# Reading a chaperone interface through mutants of a minibinder

How does a small protein grip a surface that mixes greasy side chains, charged groups and polar backbone? Burying nonpolar atoms usually pays, but each polar group taken out of water needs a new partner. Our target, a molecular chaperone from Rheinheimera (possibly a single domain of it), poses this problem to a 70-residue minibinder.

Target sequence: MHKLLVAIGITLSSVHALAAPQLNVGSMYDYVAASKTTEVKRIMNSGSSTAYVRVSVAEIVYDSNGKSSEVAAGEILDVSKQTDTLIASPARLIIPAESSQTVRLLYMGNREKERYFRVRYIPVAPDINDQFNLSEKEAEEYKKQLDAGFSIMAGYGTIVMVHPEKTRFDTQVIESESNIKVTNKGNSTAIVDMIRYCDNSGLNCTPVRVDHLLPGREKTYEKMSGKKIYFDIKEFDVKKPYSF

Starting binder: MRRFVIKVNGKSIPIEIKGDIVTPTIPLSPNRFITISFSKSNDRKKFRELLEKLAKFVKDDSKVILRELR

A model of the two together, with the target as the first chain:
């Protein structure tokens, strides 16, 4: 909502004249490879004040029609309690201005099938009860700073893909008269990347899109008269370009 | 404890006032959201007015509805 964000920013100019955190979560997709139980992710704060970040996890579950829903795993503060879910540790980040902190993505559950998780990085103005170990004085200072209004921050929900133990890719691309059909016959998600339609000269392309093709799924891309379709098929770290 | 619900783009977002600072999240997409941190006010009318101002700025085709829960 560009208009809303601009309007809120303008309305809160006097409040936002103060230093603000600005999160950068890097890649919106992270992977726990078949040979690993952990992956490390770096969260940066490019803003001019300390970022206080709550980290939460939900599992993404897909039905037979490809519709997704989320099952909350919550904020796991005690990693010694092993569960069959993804753990993002620590569940609280304190990131000084212009610096970074790391999050460990830990998975020790079942790996028969690929599993999908959303990790949300939730910037907050910290409360004494939010487990950021604030003193009463610090908590009062943050409360006082908000007395006249509110602080608006951008948060992110990344996707973490936990590869099956015996990862296998098998992506088929079949051209027909009217369309291109891409079918994932493997057991791990293939990425249909850099999807665009360009003039026959390769110029004047549509905005780039990305599709994630879950195991057993297929996507159909209709041909457009007077244009060529381009995309790359990415299977983890292997990339194959296509054009039609 | 006071509880409110804002509806944004068909989704109900609960806002609970447990501590002195409250931070609801407002989804923009599955991958992006904003958080809004504000201090609990002794003047609950002022607090509600602030939430209504924020709800007005959410662009979508759905109504933003503010509802107080018991």
């Amino acid at each position: 909502m560009h208009k809303l964000l601009v309007a809120i920013g303008i309305t809160l100019s006097s409040v936002h004249a103060l230093a603000a955190p600005q999160l950068n979560v890097g890649s919106m997709y992270d992977y726990v490879a078949a040979s690993k139980t952990t992956e490390v992710k770096r969260i940066m704060n490019s803003g001019s004040s300390t970022a206080y970040v709550r980290v939460s996890v939900a599992e993404i579950v897909y039905d037979s029609n490809g519709k997704s829903s989320e099952v909350a795993a919550g904020e796991i503060l005690d990693v010694s309690k092993q569960t069959d879910t993804l753990i993002a540790s620590p569940a609280r980040l304190i990131i000084p201005a212009e610096s970074s902190q790391t999050v460990r993505l830990l998975y020790m559950g079942n790996r028969e099938k690929e599993r999908y998780f959303r990790v949300r990085y939730i910037p907050v103005a910290p409360d004494i009860n939010d487990q950021f170990n604030l003193s009463e004085k610090e908590a009062e200072e943050y409360k006082k700073q908000l007395d006249a209004g509110f602080s608006i921050m951008a948060g992110y929900g990344t996707i973490v893909m936990v590869h099956p133990e015996k990862t296998r890719f098998d992506t088929q691309v079949i051209e027909s008269e009217s369309n291109i059909k891409v079918t994932n016959k493997g057991n791990s998600t293939a990425i249909v990347d850099m999807i665009r339609y360009c003039d026959n000269s390769g110029l004047n392309c549509t905005p780039v899109r990305v599709d994630h093709l879950l195991p057993g799924r297929e996507k159909t891309y209709e041909k457009m008269s007077g244009k060529k379709i381009y995309f790359d098929i990415k299977e983890f770290d292997v990339k194959k370009p296509y054009s039609f | 404890m006071r509880r409110f619900v804002i509806k944004v783009n068909g989704k109900s977002i609960p806002i609970e006032i447990k501590g002195d600072i409250v931070t609801p999240t407002i989804p923009l997409s599955p991958n992006r959201f904003i958080t809004i941190s504000f201090s609990k006010s002794n003047d609950r009318k002022k607090f509600r007015e602030l939430l209504e101002k924020l709800a007005k700025f959410v662009k979508d085709d759905s109504k933003v509805i503010l509802r107080e829960l018991r």

All structures and binding outcomes here are computed, and none has been checked by experiment. Each mutant changes the binder and is compared with the parent sequence, meaning the best design so far.

## 1. I21A+N31E+L50T

Q: What happens when I21A+N31E+L50T trims two nonpolar side chains and adds an acid?

A: Predicted binding is weaker. In the parent sequence, Ile21 rests against target Ala125, Tyr142, Lys143 and Leu146, Asn31 hydrogen-bonds to target Arg118, and Leu50 meets target Phe150. The mutant cannot be placed reliably, so lost packing is only a plausible cause.

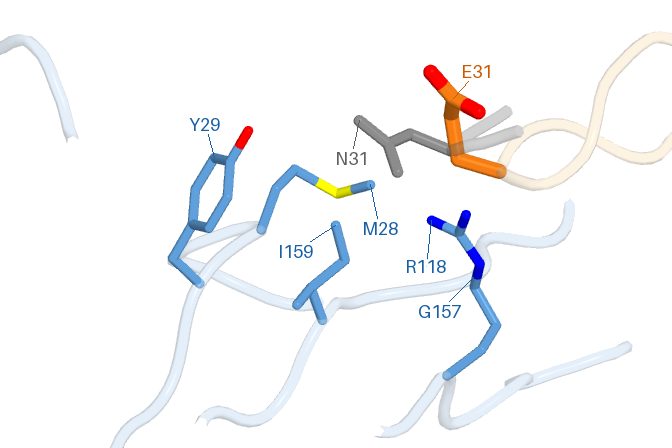
N31E near target Met28, Arg118 and Gly157, with the old side chain gray, the new one orange and target residues blue. Here and below, any dashes link polar atoms that lie close in one sampled model; the text follows the consensus of the predictions, so the two can differ.

## 2. N31K+T35M+I36F

Q: How does N31K+T35M+I36F fare, with changes in and just before the binder's fourth strand?

A: It comes out far behind in the prediction. This strand normally pairs with the target's backbone, while Thr35 hydrogen-bonds to the backbone of target Pro123 and Ile36 touches target Phe150. Added bulk and a missing hydroxyl may disturb the pairing, but no dependable model shows how.

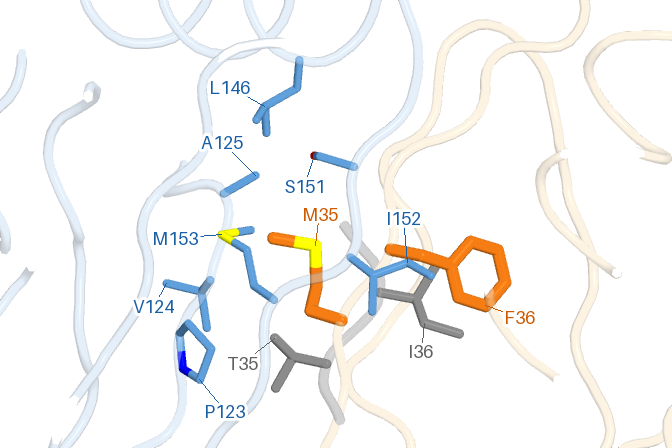
T35M+I36F among target Pro123, Ser151, Ile152 and Met153.

## 3. R32E+F33R+T35S

Q: What does R32E+F33R+T35S do along the same strand?

A: Predicted affinity decreases sharply, and the binder's position becomes uncertain. Originally, Arg32 lies against target Tyr156, and Phe33 nestles among target Arg120, Ile122, Gly155 and Tyr156. Replacing that ring with a positive charge beside Arg120 is a likely, though unisolated, cost.

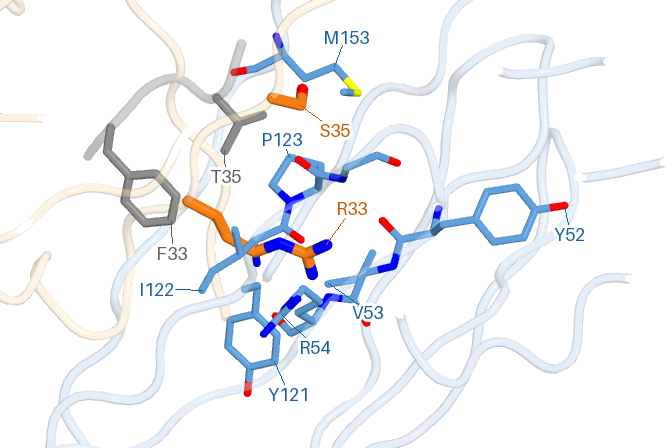
F33R+T35S overlaid on the earlier design's pose, near target Arg54, Ile122 and Pro123.

## 4. F38Q+L54V

Q: And F38Q+L54V, one change in a loop and one in the helix?

A: The predicted effect is strongly negative. Binder Phe38 contacts target Phe150 in the parent sequence, and Leu54 grazes target Ile152. Both changes may reduce nonpolar coverage, although the mutant gives no trustworthy arrangement to inspect.

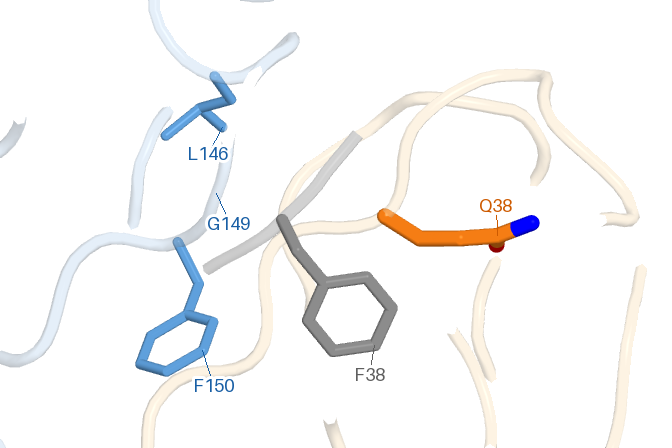
F38Q overlaid on the earlier design's pose, beside target Leu146, Gly149 and Phe150.

## 5. F33Y+S37I+D61L

Q: What should we expect from F33Y+S37I+D61L?

A: Predicted binding is stronger. Tyr33 keeps the ring's packing and adds a hydrogen bond to target Arg120. Ile37 gives up serine's hydrogen bond to the target Ala125 backbone but newly reaches target Val124, Leu146 and Met153. In the helix, Leu61 finds target Ile8, where aspartate had no steady partner. Any of these may contribute, and all three changes enter the parent sequence.

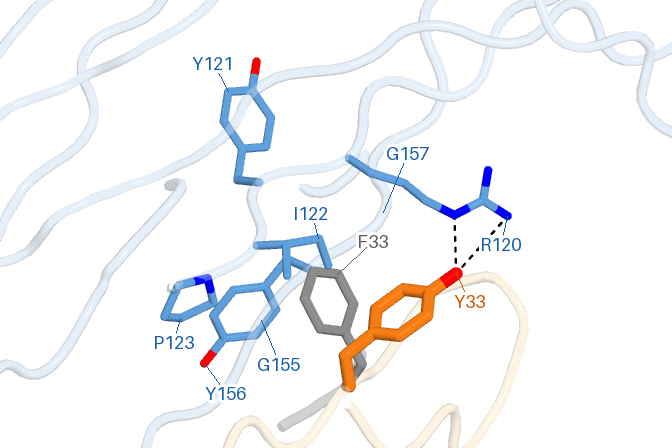
F33Y beside target Arg120, Ile122, Gly155 and Tyr156.

## 6. N31Y+F57L

Q: N31Y+F57L adds a ring to a loop and removes one from the helix. What is the balance?

A: Predicted affinity is essentially unchanged, so the parent sequence stays. Tyr31 retains asparagine's contact with target Met28 and adds Ile159. Leu57 loses phenylalanine's contacts with target Ile8 and Leu12 and only brushes Ile152. A gain and a loss may cancel.

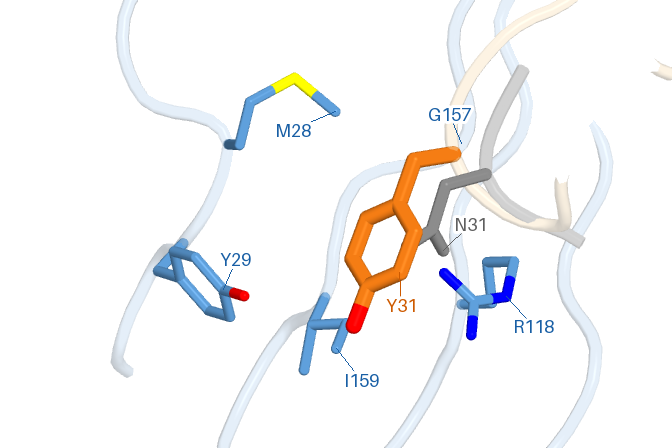
N31Y near target Met28, Tyr29 and Ile159.

## 7. N31F+S39K

Q: Where does N31F+S39K, altering the loops at both ends of the fourth strand, land?

A: It comes out ahead in the prediction and becomes the parent sequence. Phe31 extends beyond target Met28 to Tyr29 and Ile159, preserving the backbone bond to Gly157. Where Ser39 hardly reached the target, Lys39 lies along Leu146 and forms a salt bridge with Asp147. Lysine's hydrocarbon stem and charged tip seem suited to that pair, but either change could supply the gain.

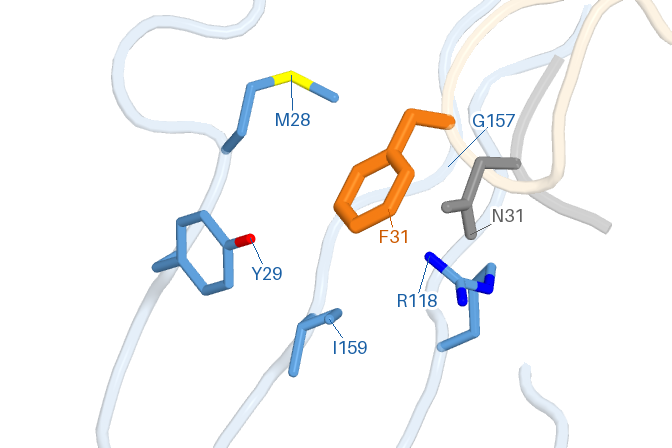
N31F near target Met28, Tyr29, Gly157 and Ile159.

## 8. I36G+K39Y

Q: What follows from I36G+K39Y?

A: The pair is predicted to destabilize the complex greatly. Gly36 loses isoleucine's contact with target Ile152, and its flexibility may loosen the strand. Tyr39 still touches target Leu146 but cannot form the salt bridge to Asp147.

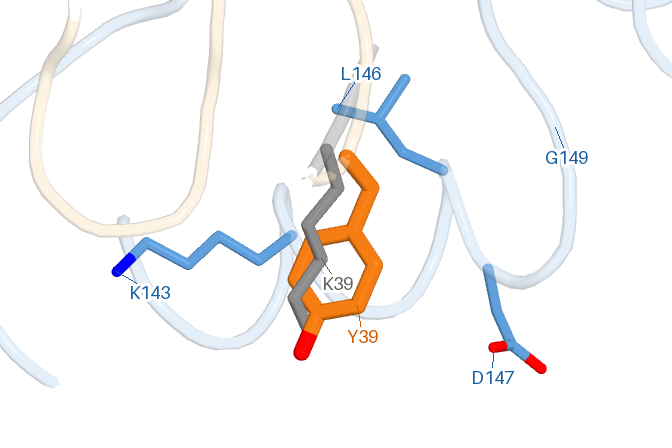
K39Y beside target Lys143, Leu146 and Asp147.

## 9. K18S+I36G+F57K

Q: How about K18S+I36G+F57K, spread across loop, strand and helix?

A: Predicted affinity decreases. Ser18 trades lysine's salt bridge with target Asp130 and hydrogen bond to the Ala125 backbone for a hydrogen bond to Asp127. Binder positions 36 and 57 both lose their packing against target Ile152. This mutant alone cannot tell us which loss matters.

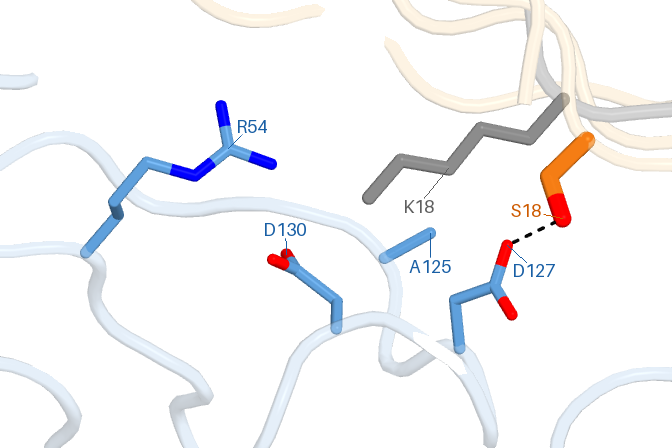
K18S near target Arg54, Ala125, Asp127 and Asp130.

## 10. E16V+P30Q+R32L

Q: Which way does E16V+P30Q+R32L move the prediction?

A: The predicted effect is negative. Gln30 hydrogen-bonds to target Arg118, which proline only skimmed, and Leu32 keeps target Tyr156 while adding Ile8. However, Val16 forfeits glutamate's salt bridge with target Arg54. That loss, or the loss of proline's stiffness, may outweigh the new contacts.

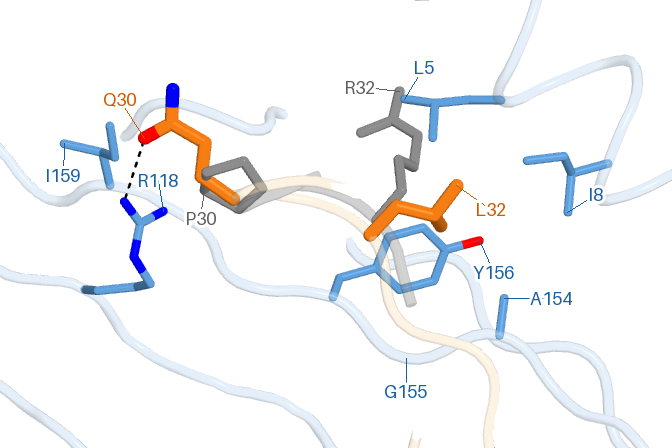
P30Q+R32L near target Ile8, Arg118 and Tyr156.

## 11. K39F+K56D

Q: What if K39F+K56D replaces two lysines?

A: The mutant falls behind in the prediction. Phe39 leans on target Lys143, giving up Leu146 and the Asp147 salt bridge. Binder position 56 has no lasting target contact before or after, so position 39 is the likelier cause.

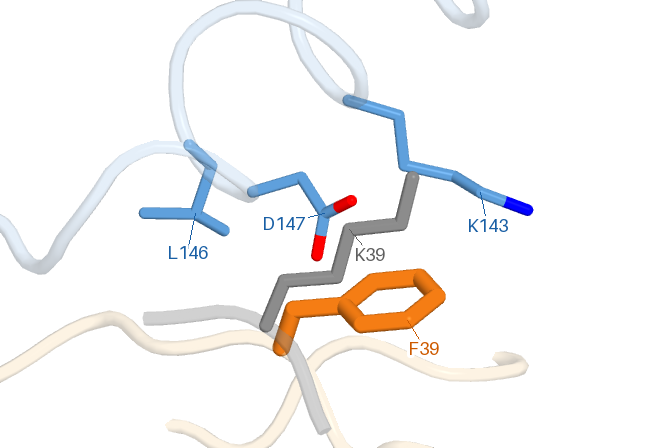
K39F beside target Lys143, Leu146 and Asp147.

## 12. T35Y+K39D

Q: How does the complex respond to T35Y+K39D?

A: Predicted binding weakens. Tyr35 spreads over target Ile122, Pro123 and Gly155 but lacks threonine's hydrogen bond to the Pro123 backbone. Asp39 makes only glancing contacts and carries the same charge as target Asp147, lysine's partner. The extra packing apparently does not repay the polar losses.

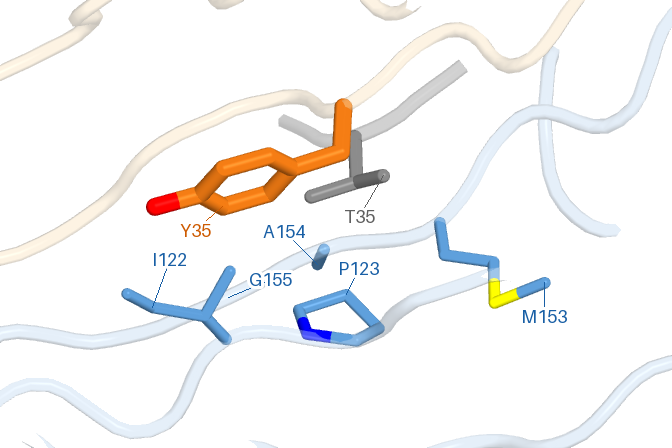
T35Y among target Ile122, Pro123, Met153 and Gly155.

## 13. P30Q+Y33R

Q: What is the result of P30Q+Y33R?

A: Predicted binding is far weaker, with no reliable placement of the binder. Pro30 has only light target contacts in the parent sequence, whereas Tyr33 both packs against and hydrogen-bonds to target Arg120. As in mutant 3, arginine here plausibly brings repulsion, though neither mutant tests it alone.

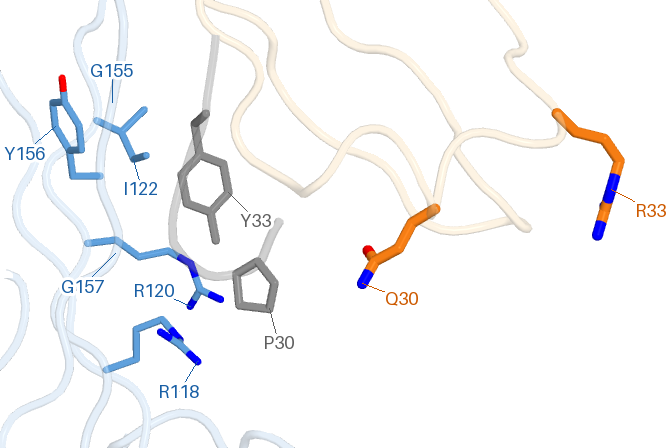
P30Q+Y33R overlaid on the earlier design's pose, near target Arg118, Arg120 and Tyr156.

## 14. K18S+F57K

Q: What does K18S+F57K do with binder Ile36 left in place?

A: Predicted affinity increases, and both changes join the parent sequence. Ser18 gives up lysine's contacts and has no steady partner. Lys57 touches target Ile152 as phenylalanine did, adds Phe150 and hydrogen-bonds to Ser13, while binder Val58 also reaches Ile152.

Mutant 9 differs only by I36G, which isolates that glycine as harmful. Since Ile36 no longer packs against target Ile152 here, its value may lie in supporting the strand.

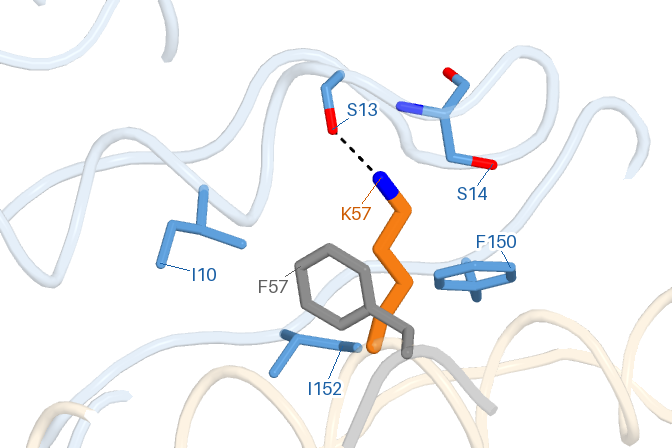
F57K near target Ser13, Phe150 and Ile152.

## 15. F38E+L54R+E68R

Q: What comes of the three charge changes in F38E+L54R+E68R?

A: Predicted affinity drops steeply. Binder Glu38 and Arg54 both press against target Phe150, which Phe38 grazed and Leu54 covered. The binder shifts, separating its Lys57 from Phe150 and its Val58 from target Ile152. Position 68 has no steady contact either way. Holding charges against a nonpolar patch probably costs them favorable contact with water.

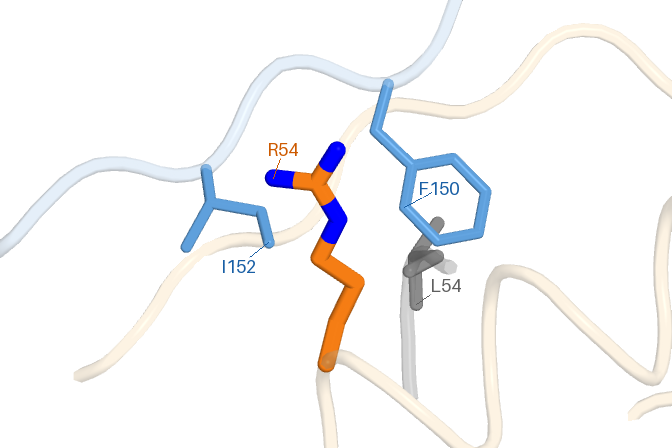
L54R beside target Phe150 and Ile152.

## 16. T25V+I37D

Q: T25V+I37D makes one strand position less polar and another more so. What is the net effect?

A: It is predicted to destabilize the complex severely. Val25 meets target Ile122 just as threonine did. Asp37 gains a hydrogen bond to target Tyr142 but loses isoleucine's contact with Met153, and the binder moves. A carboxylate tucked against target Ala125 and Leu146 is the likelier culprit.

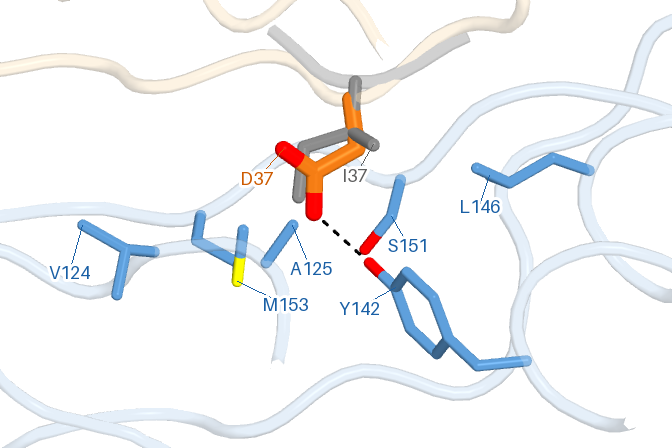
I37D among target Ala125, Tyr142, Leu146 and Met153.

## 17. L50E+L69N

Q: What happens when L50E+L69N replaces two helix leucines?

A: The mutant comes out behind in the prediction. Glu50 loses leucine's contact with target Phe150, and in the shifted complex binder Leu54 and Lys57 leave that ring too. Position 69 has no steady target contact in either form, suggesting that Leu50 helps seat the helix.

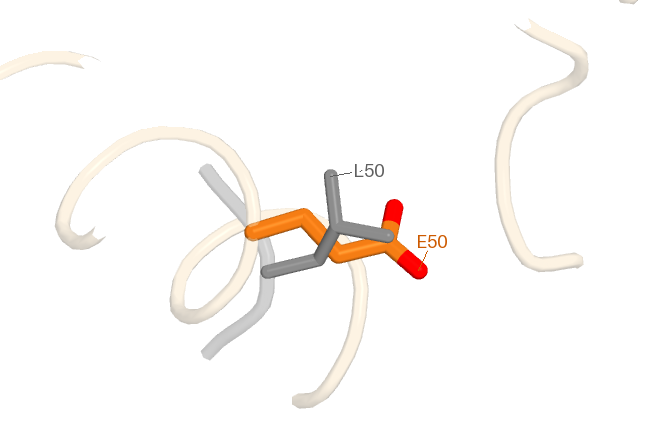
L50E with the old binder overlaid on the new pose and no target residue close enough to draw.

## What the target asks of a binder

The best design is mutant 14, which carries K18S+N31F+F33Y+S37I+S39K+F57K+D61L. Its predicted binding is far stronger than the starting binder's, and its interface is modelled with confidence.

Final binder: MRRFVIKVNGKSIPIEISGDIVTPTIPLSPFRYITIIFKKSNDRKKFRELLEKLAKKVKDLSKVILRELR

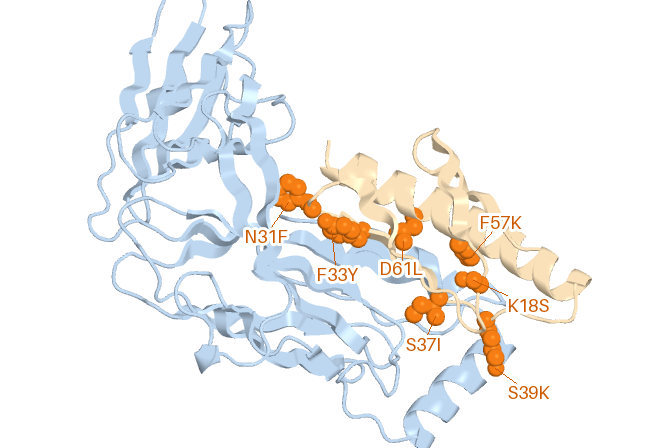
The whole final complex, with the target pale blue, the binder pale orange and side chains that differ from the start as orange spheres.

The predictions favor a binder whose backbone at positions 31, 33, 35 and 37 pairs with target Gly157, Gly155, Met153 and Ser151. Most changes come in groups, so the side-chain preferences are inferences. They point to phenylalanine at 31 against target Met28, Tyr29 and Ile159, tyrosine at 33 beside Arg120, and threonine at 35 for the Pro123 backbone. Isoleucine suits 36 and 37, the latter facing target Leu146 and Met153, and lysine at 39 complements target Asp147. On the helix, leucines at 50 and 54, the stem of Lys57 and Val58 cover target Phe150 and Ile152.

The predictions disfavor glycine at 36, arginine at 33, aspartate at 37 and loss of the lysine at 39. They also favor keeping 38, 50 and 54 nonpolar, with charges placed where their tips can find a polar partner.